User: Which surface of the target does this minibinder cover?

The target, a DUF424 family protein from a Desulfurococcaceae archaeon: MTSGRKIYVKIYNVEGEVLVAACDVELIGATLIDSTRRVKFYVDPLFFKGELRNPEELVEVLKKASGANLVGKNTVEIALSAGFIHEEAILLVDNVPIAFFTRA

The starting binder: QDDAAIFVKAVLRIVLKTYAEEDTFKFIFLITFPDEEGERNIVALIEVKRKKDGSYEIIDVRAYVVDDDGDLFSNDKDREKLLKILKQ

A model of the two together, with the target as the first chain:
């Protein structure tokens, strides 16, 4: 049983910025809905389905990133534990955490 | 009432609170915009500058569509829509 620790990680080089999209594997293609706030978030495979990485590899990628969009409990906890984001920088949609990391 | 506007403002509020000490920052996120055929997903990159009086200024906004190969392409119509949301 090995699938729970894998993270999709996709790296973009956009106009001089290194941008990272990362999500828990099981969330690919999911539509997350918070009906109370009327917030909807689609975990688009075209944006998020990159290469499979373990937690240490995700940390190394984030060290080089100018910004990131992080989706899912595993992905967000890795970034929190490594000190890239604060708990206040987490938006919950459908009880799934979504975090936004940026490097000043 | 606009679902996209609610999401964008929620993200902006979180990011501005999180990086309250920073003069300038950029962030990227996926947005769902409704249109006549349903919903469309775009990638937004927003650059913000914090002024000395505590207010902020949006100094750059980019909107991208992801093609079948996974490459990002600029989209001016979605960019203008995002700008309208951010200036409200």
């Amino acid at each position: 049983m090995t699938s729970g620790r894998k993270i999709y990680v996709k790296i973009y080089n956009v106009e001089g910025e290194v941008l990272v999209a990362a999500c828990d594997v099981e969330l690919i293609g999911a539509t997350l809905i918070d009906s109370t706030r009327r917030v909807k978030f689609y975990v688009d495979p075209l944006f998020f389905k990159g290469e499979l990485r373990n937690p240490e590899e995700l940390v190394e990628v984030l060290k080089k990133a100018s910004g990131a969009n992080l989706v899912g409990k595993n992905t967000v906890e890795i970034a929190l534990s490594a000190g890239f984001i604060h708990e206040e920088a987490i938006l919950l949609v459908d009880n799934v955490p979504i975090a936004f990391f940026t490097r000043a | 009432q606009d679902d996209a506007a609610i999401f964008v403002k929620a993200v902006l509020r979180i990011v501005l609170k999180t990086y309250a000490e920073e003069d300038t920052f950029k962030f990227i996120f996926l947005i769902t915009f409704p249109d006549e055929e349903g919903e469309r997903n775009i990638v937004a990159l927003i650059e913000v500058k914090r002024k000395k009086d505590g207010s902020y200024e949006i100094i750059d906004v980019r909107a991208y569509v992801v093609d079948d190969d996974g490459d990002l392409f600029s989209n001016d119509k979605d960019r203008e829509k995002l700008l309208k949301i951010l200036k409200q």

Reply: It covers a largely hydrophobic face, including target F41, F47, L91 and F100, bordered by charged residues such as E15, E17, R38, K40 and D44. All structures and outcomes here are computed, with a model's assessment of the interface standing in for measurement. Each mutant is compared with the template, the best binder so far. Mutations are always in the binder.

User: What do D3→Y and E22→L do? D3 forms a salt bridge with target R38, and E22 rests on A104.

Reply: This mutant is predicted to bind better and becomes the template. Y3 lies across target R38, V39 and K40, while L22 stays on A104. Broader nonpolar contact may help, though neither mutation is isolated.

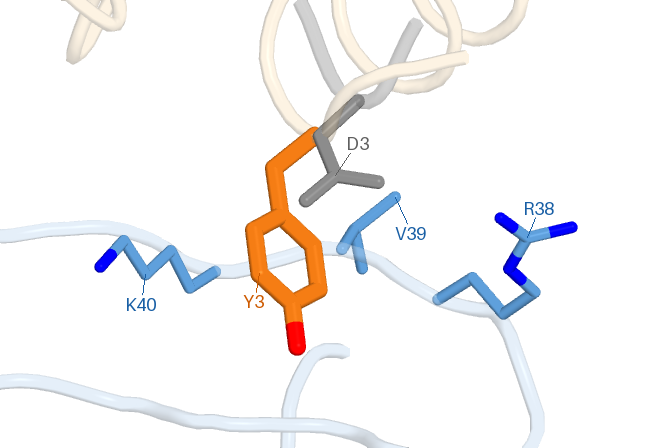
D3→Y beside target R38, V39 and K40, with old side chains gray, new ones orange and target residues blue. In every panel, a dashed line is a polar contact in that particular model; the text counts only contacts that most of the models share.

User: And N41→S, where the asparagine touches target Y42?

Reply: Predicted binding is about the same, so the template stays. S41 hydrogen-bonds to target D44, apparently trading one modest contact for another.

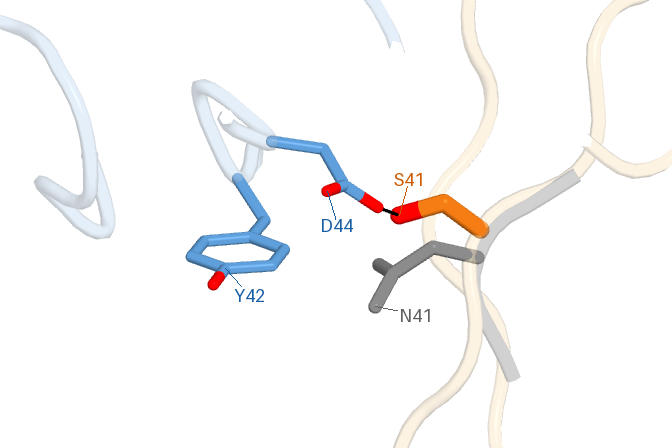
N41→S with target Y42 and D44.

User: What about L22→I, in the loop against target A104?

Reply: It is predicted to bind worse. I22 hardly reaches A104, and binder Y19 loses its hydrogen bond to the target's F100 backbone. Branching close to the backbone may suit this loop poorly.

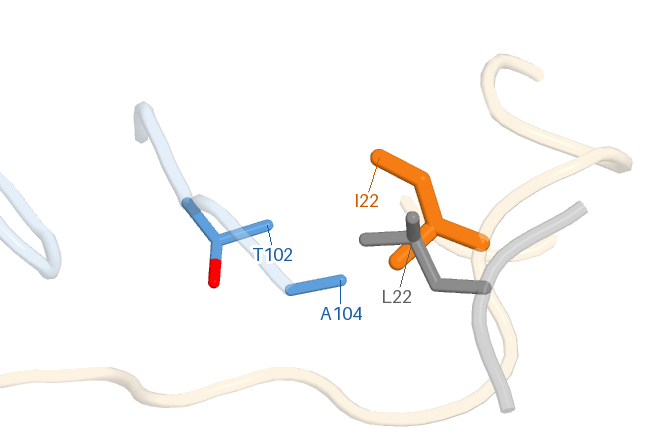
L22→I with target T102 and A104.

User: Suppose I6→L, F29→W, L30→T and L72→K come together. I6 touches target R38 and V39, F29 meets F100, and L72 meets Y12. L30 contacts F41, D44, F47 and F48, and bonds through its backbone to N69.

Reply: Much weaker binding is predicted, and the model finds no reliable placement for the binder. Lost hydrophobic packing or crowding is plausible, but the cause cannot be singled out.

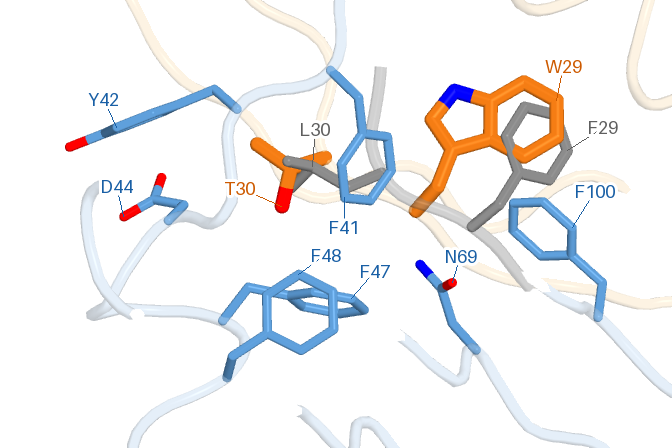
L30→T and F29→W with target F41, F47, F48, N69 and F100.

User: How about F29→Q with V43→Y? The originals sit on target F100 and F47, respectively.

Reply: The pair is predicted to bind more weakly. Y43 keeps F47 and hydrogen-bonds to target D44, but Q29 only grazes F100. Losing ring-against-ring packing may outweigh the new bond.

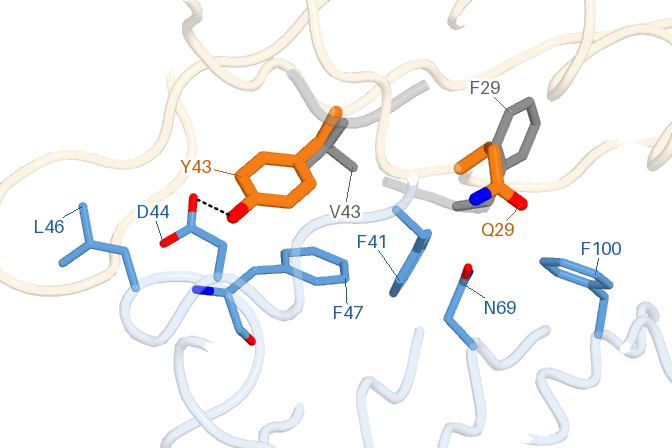
V43→Y and F29→Q with target D44, F47 and F100.

User: What of F7→V and V15→Y in the helix? F7 covers target V39, F41 and L91, and V15 touches F100.

Reply: These are predicted to bind worse. V7 touches target L91 and F100 but leaves V39 and F41, while Y15 reaches A89, T102 and the F100 backbone. Swapping large and small side chains may seat the helix less well.

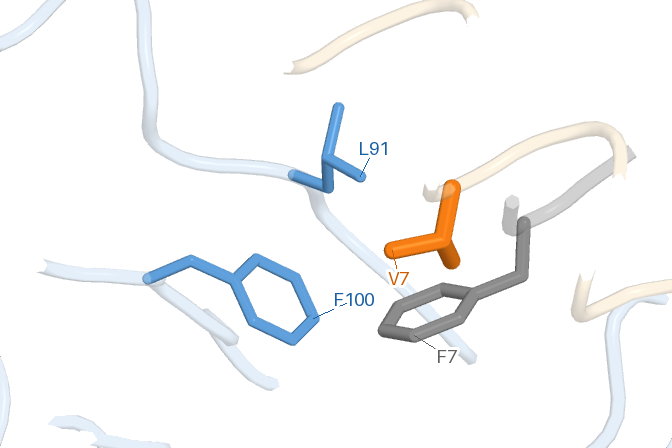
F7→V with target L91 and F100, the old binder overlaid on the new pose.

User: Consider Y19→D, L30→I, G70→N and L72→G. Y19 contacts target H86, F101, T102 and the F100 backbone. L30 holds the phenylalanine cluster and N69, G70 skims K10 and Y12, and L72 rests on Y12.

Reply: The combination is predicted to bind far worse. N70 meets target Y12, but D19 and G72 make no lasting contact, and I30 retains only F47. Several anchors weaken together, which probably explains the drop.

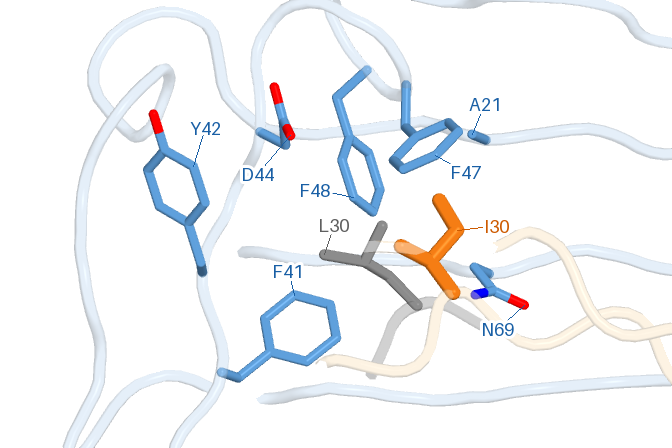
L30→I with target F41, F47, F48 and N69.

User: And I6→N, A10→L, I14→V and I28→Y? I6 touches target R38 and V39, A10 meets L91, I14 meets A89 and L91, and I28 contacts L19, F47 and A68.

Reply: Tighter binding is predicted, and all four enter the template. N6 hydrogen-bonds to the target's R38 backbone, while binder L10 and V14 keep their partners. Y28 lies on target V14 and L19, bonds to that valine's backbone, and pairs its own backbone with N69. The added hydrogen bonds may help, but credit is shared.

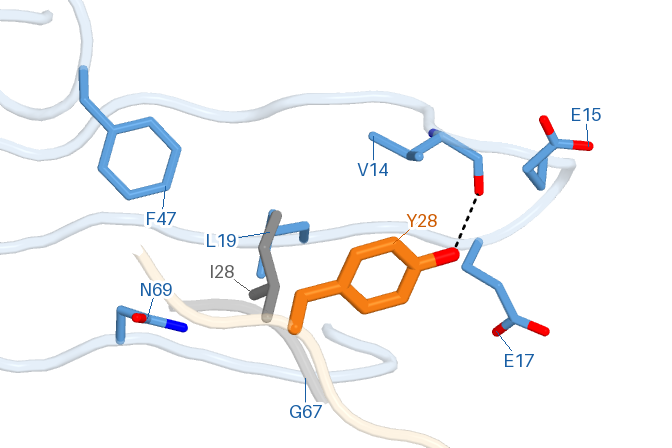
I28→Y with target V14, L19 and N69.

User: What happens with F27→Y and E39→G? F27 brushes target T102, and E39 forms a salt bridge with K40.

Reply: This mutant is predicted to bind much more weakly. Y27 settles on T102, but G39 has no stable partner. The salt bridge is gone, and glycine may also loosen the binder's strand, though the tyrosine could contribute too.

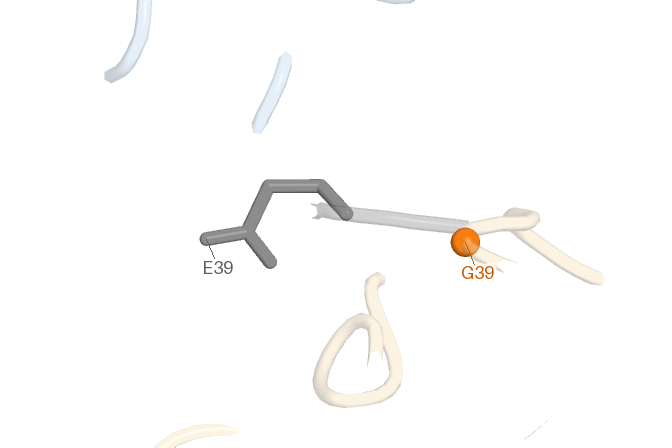
E39→G, with the old binder overlaid on the new pose and no target residue near enough to draw.

User: Then T32→L? The threonine touches target K40 and Y42 and hydrogen-bonds to the Y42 backbone.

Reply: Predicted binding hardly changes, and T32 stays. Leucine keeps both neighbors without the bond, suggesting that it adds little here.

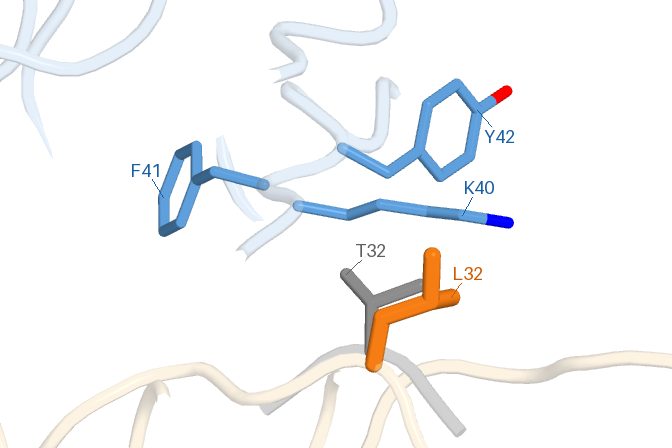
T32→L with target K40, F41 and Y42.

User: What about reverting with V14→I, against target A89 and L91?

Reply: It is predicted to bind equally well, and valine remains. Isoleucine touches the same residues, so either aliphatic side chain seems to fit.

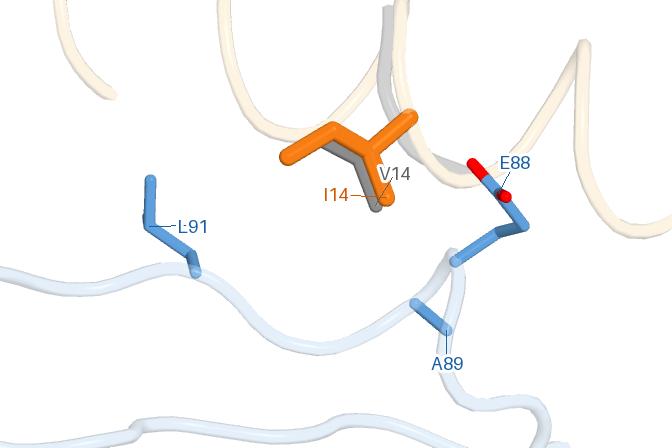
V14→I with target E88, A89 and L91.

User: And F25→A with K26→V? F25 rests on target T102, while K26 forms a salt bridge with E17 and a backbone bond to T102.

Reply: Together they are predicted to bind worse. V26 keeps the backbone bond but loses the charge pair, and A25 scarcely reaches T102. Either loss could be responsible.

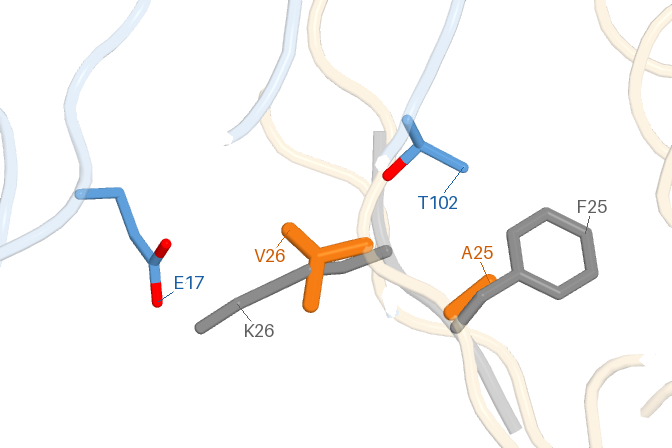
K26→V and F25→A with target E17 and T102.

User: How do F7→N and D67→Y fare? F7 now covers target V39 and F41, and D67 grazes L46.

Reply: The mutant is predicted to bind about as tightly and is not kept. N7 holds both neighbors and bonds to the target's K40 backbone, perhaps compensating for the missing ring. Y67 finds no consistent contact.

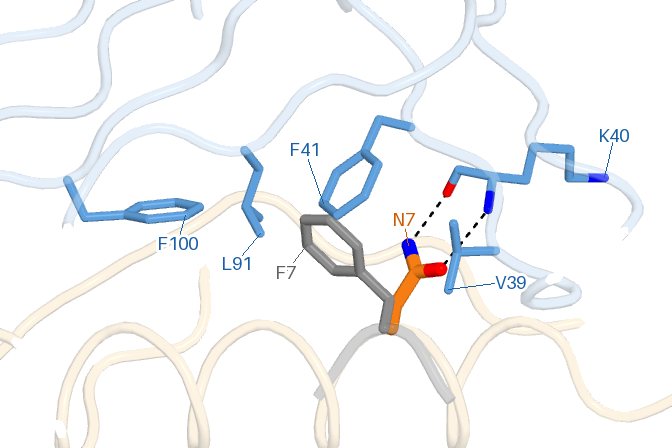
F7→N with target V39, K40 and F41.

User: Take Y3→E, Y19→Q, Y28→W and N41→S. Y3 spans target R38 to K40, Y19 contacts H86 and T102, Y28 holds V14, L19 and N69, and N41 now bonds to D44.

Reply: Predicted binding stays level, so the template stands. E3 forms a salt bridge with target K40, Q19 retains T102, W28 keeps L19 and N69, and S41 bonds to D44. The new charge pair may offset lost contacts.

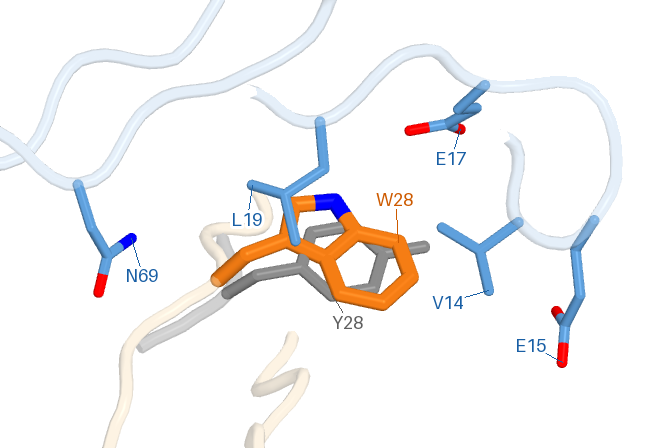
Y28→W with target V14, L19 and N69.

User: What about T32→Y and E39→W? T32 contacts target K40 and Y42, and E39 pairs with K40.

Reply: No real change in binding is predicted, and neither is kept. Y32 touches both neighbors, while W39 only brushes K40. The salt bridge thus looks dispensable here, so its loss alone may not explain the earlier glycine mutant.

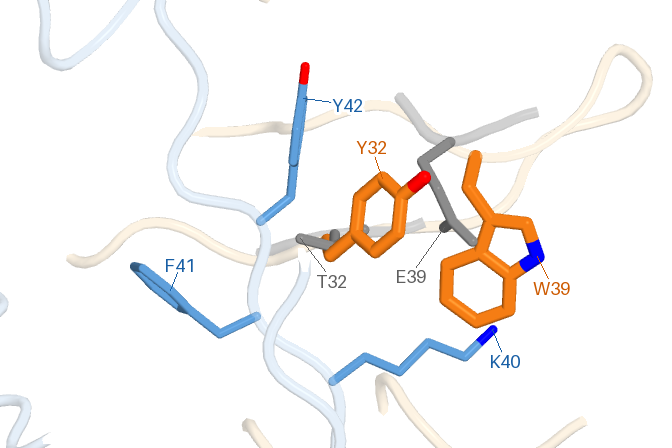
T32→Y and E39→W with target K40, F41 and Y42.

User: And L30→Y? The leucine sits against target F41, F47 and F48, its backbone bonded to N69.

Reply: This mutant is predicted to bind far more tightly and becomes the template. Y30 keeps F41, F47 and the N69 bond, and adds a hydrogen bond to target D44. Tyrosine likely suits an aromatic site with an acidic rim, offering a ring to one and a hydroxyl to the other.

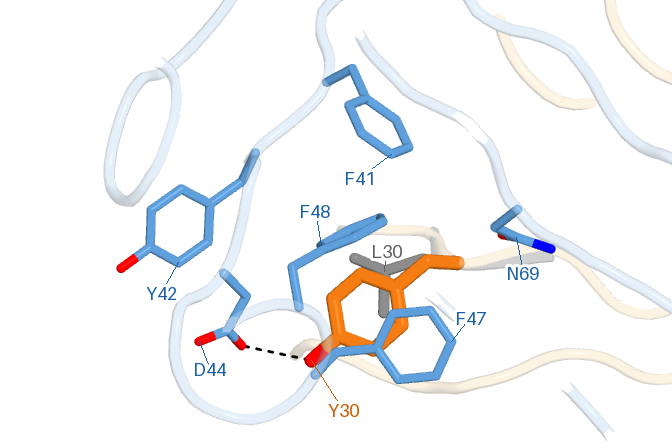
L30→Y with target F41, D44, F47, F48 and N69.

User: What does T32→L do on this template, where T32 only skims target Y42?

Reply: Here it is predicted to bind worse. L32 leans on target K40, while binder N41 loses Y42 and binder V66 loses F47. A previously neutral mutation may now disturb the packing around binder Y30.

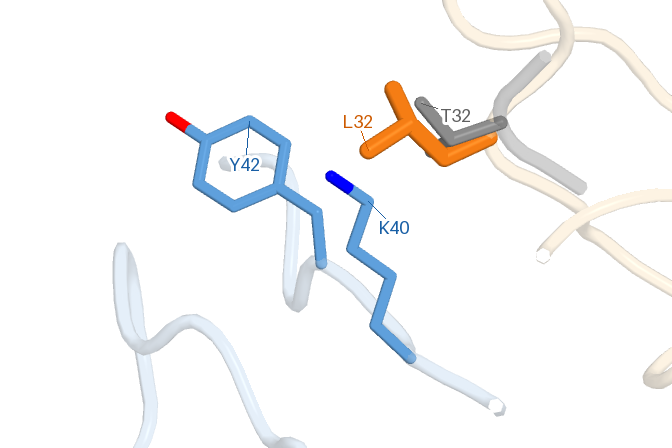
T32→L with target K40 and Y42.

User: And Y64→W? The tyrosine lies on target V14 and E15 and hydrogen-bonds to E15.

Reply: Far weaker binding is predicted. W64 touches both residues but loses the bond, and binder L72 comes off target V14. The missing hydroxyl and bulkier ring probably both matter.

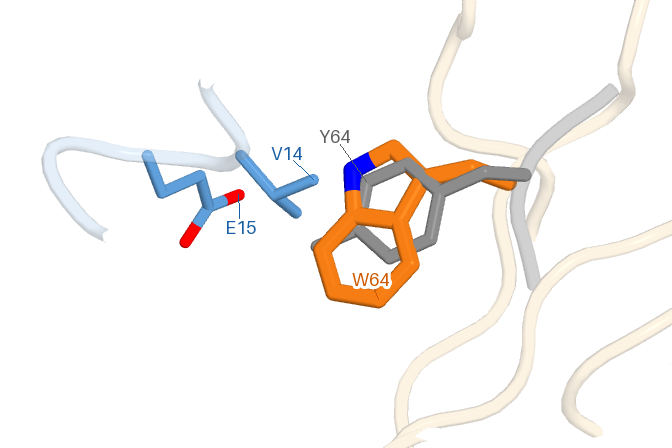
Y64→W with target V14 and E15.

User: Which design is best overall?

Reply: The template carrying D3→Y, I6→N, A10→L, I14→V, E22→L, I28→Y and L30→Y is predicted to bind far better than the start, with a confidently modelled interface.

Its sequence: QDYAANFVKLVLRVVLKTYAELDTFKFYFYITFPDEEGERNIVALIEVKRKKDGSYEIIDVRAYVVDDDGDLFSNDKDREKLLKILKQ

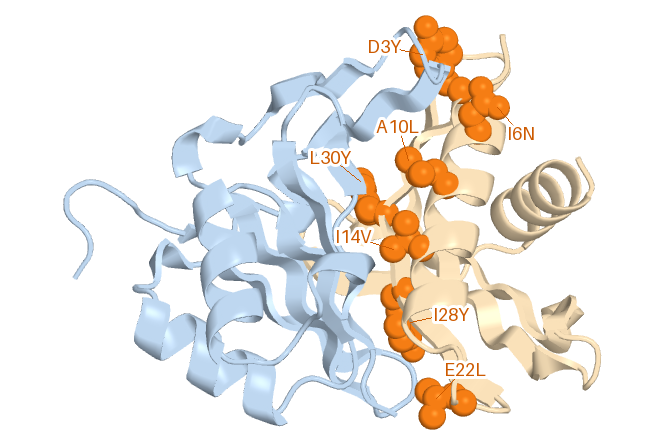
The final complex, with target pale blue, binder pale orange and changed side chains as orange spheres.

User: So what does this target want from a binder?

Reply: The predictions favor a strand that hydrogen-bonds to target N69 and T102, backed by tyrosines that both pack and bond. Single mutations most clearly support binder Y30, against target F41, F47 and D44, and binder Y64, at target V14 and E15.

Combined mutations suggest keeping an aromatic at binder position 28 over target L19, binder F29 on target F100, and binder K26 near target E17. Aliphatic side chains at binder positions 10 and 14 suit target L91, and binder positions 3 and 7 can accept polar residues that find a partner.

In the binder, the predictions argue against isoleucine at 22, tryptophan at 64, and leucine at 32 once Y30 is present. Threonine or isoleucine at 30 and glycine at 39 or 72 also look risky, though they appear only alongside other mutations.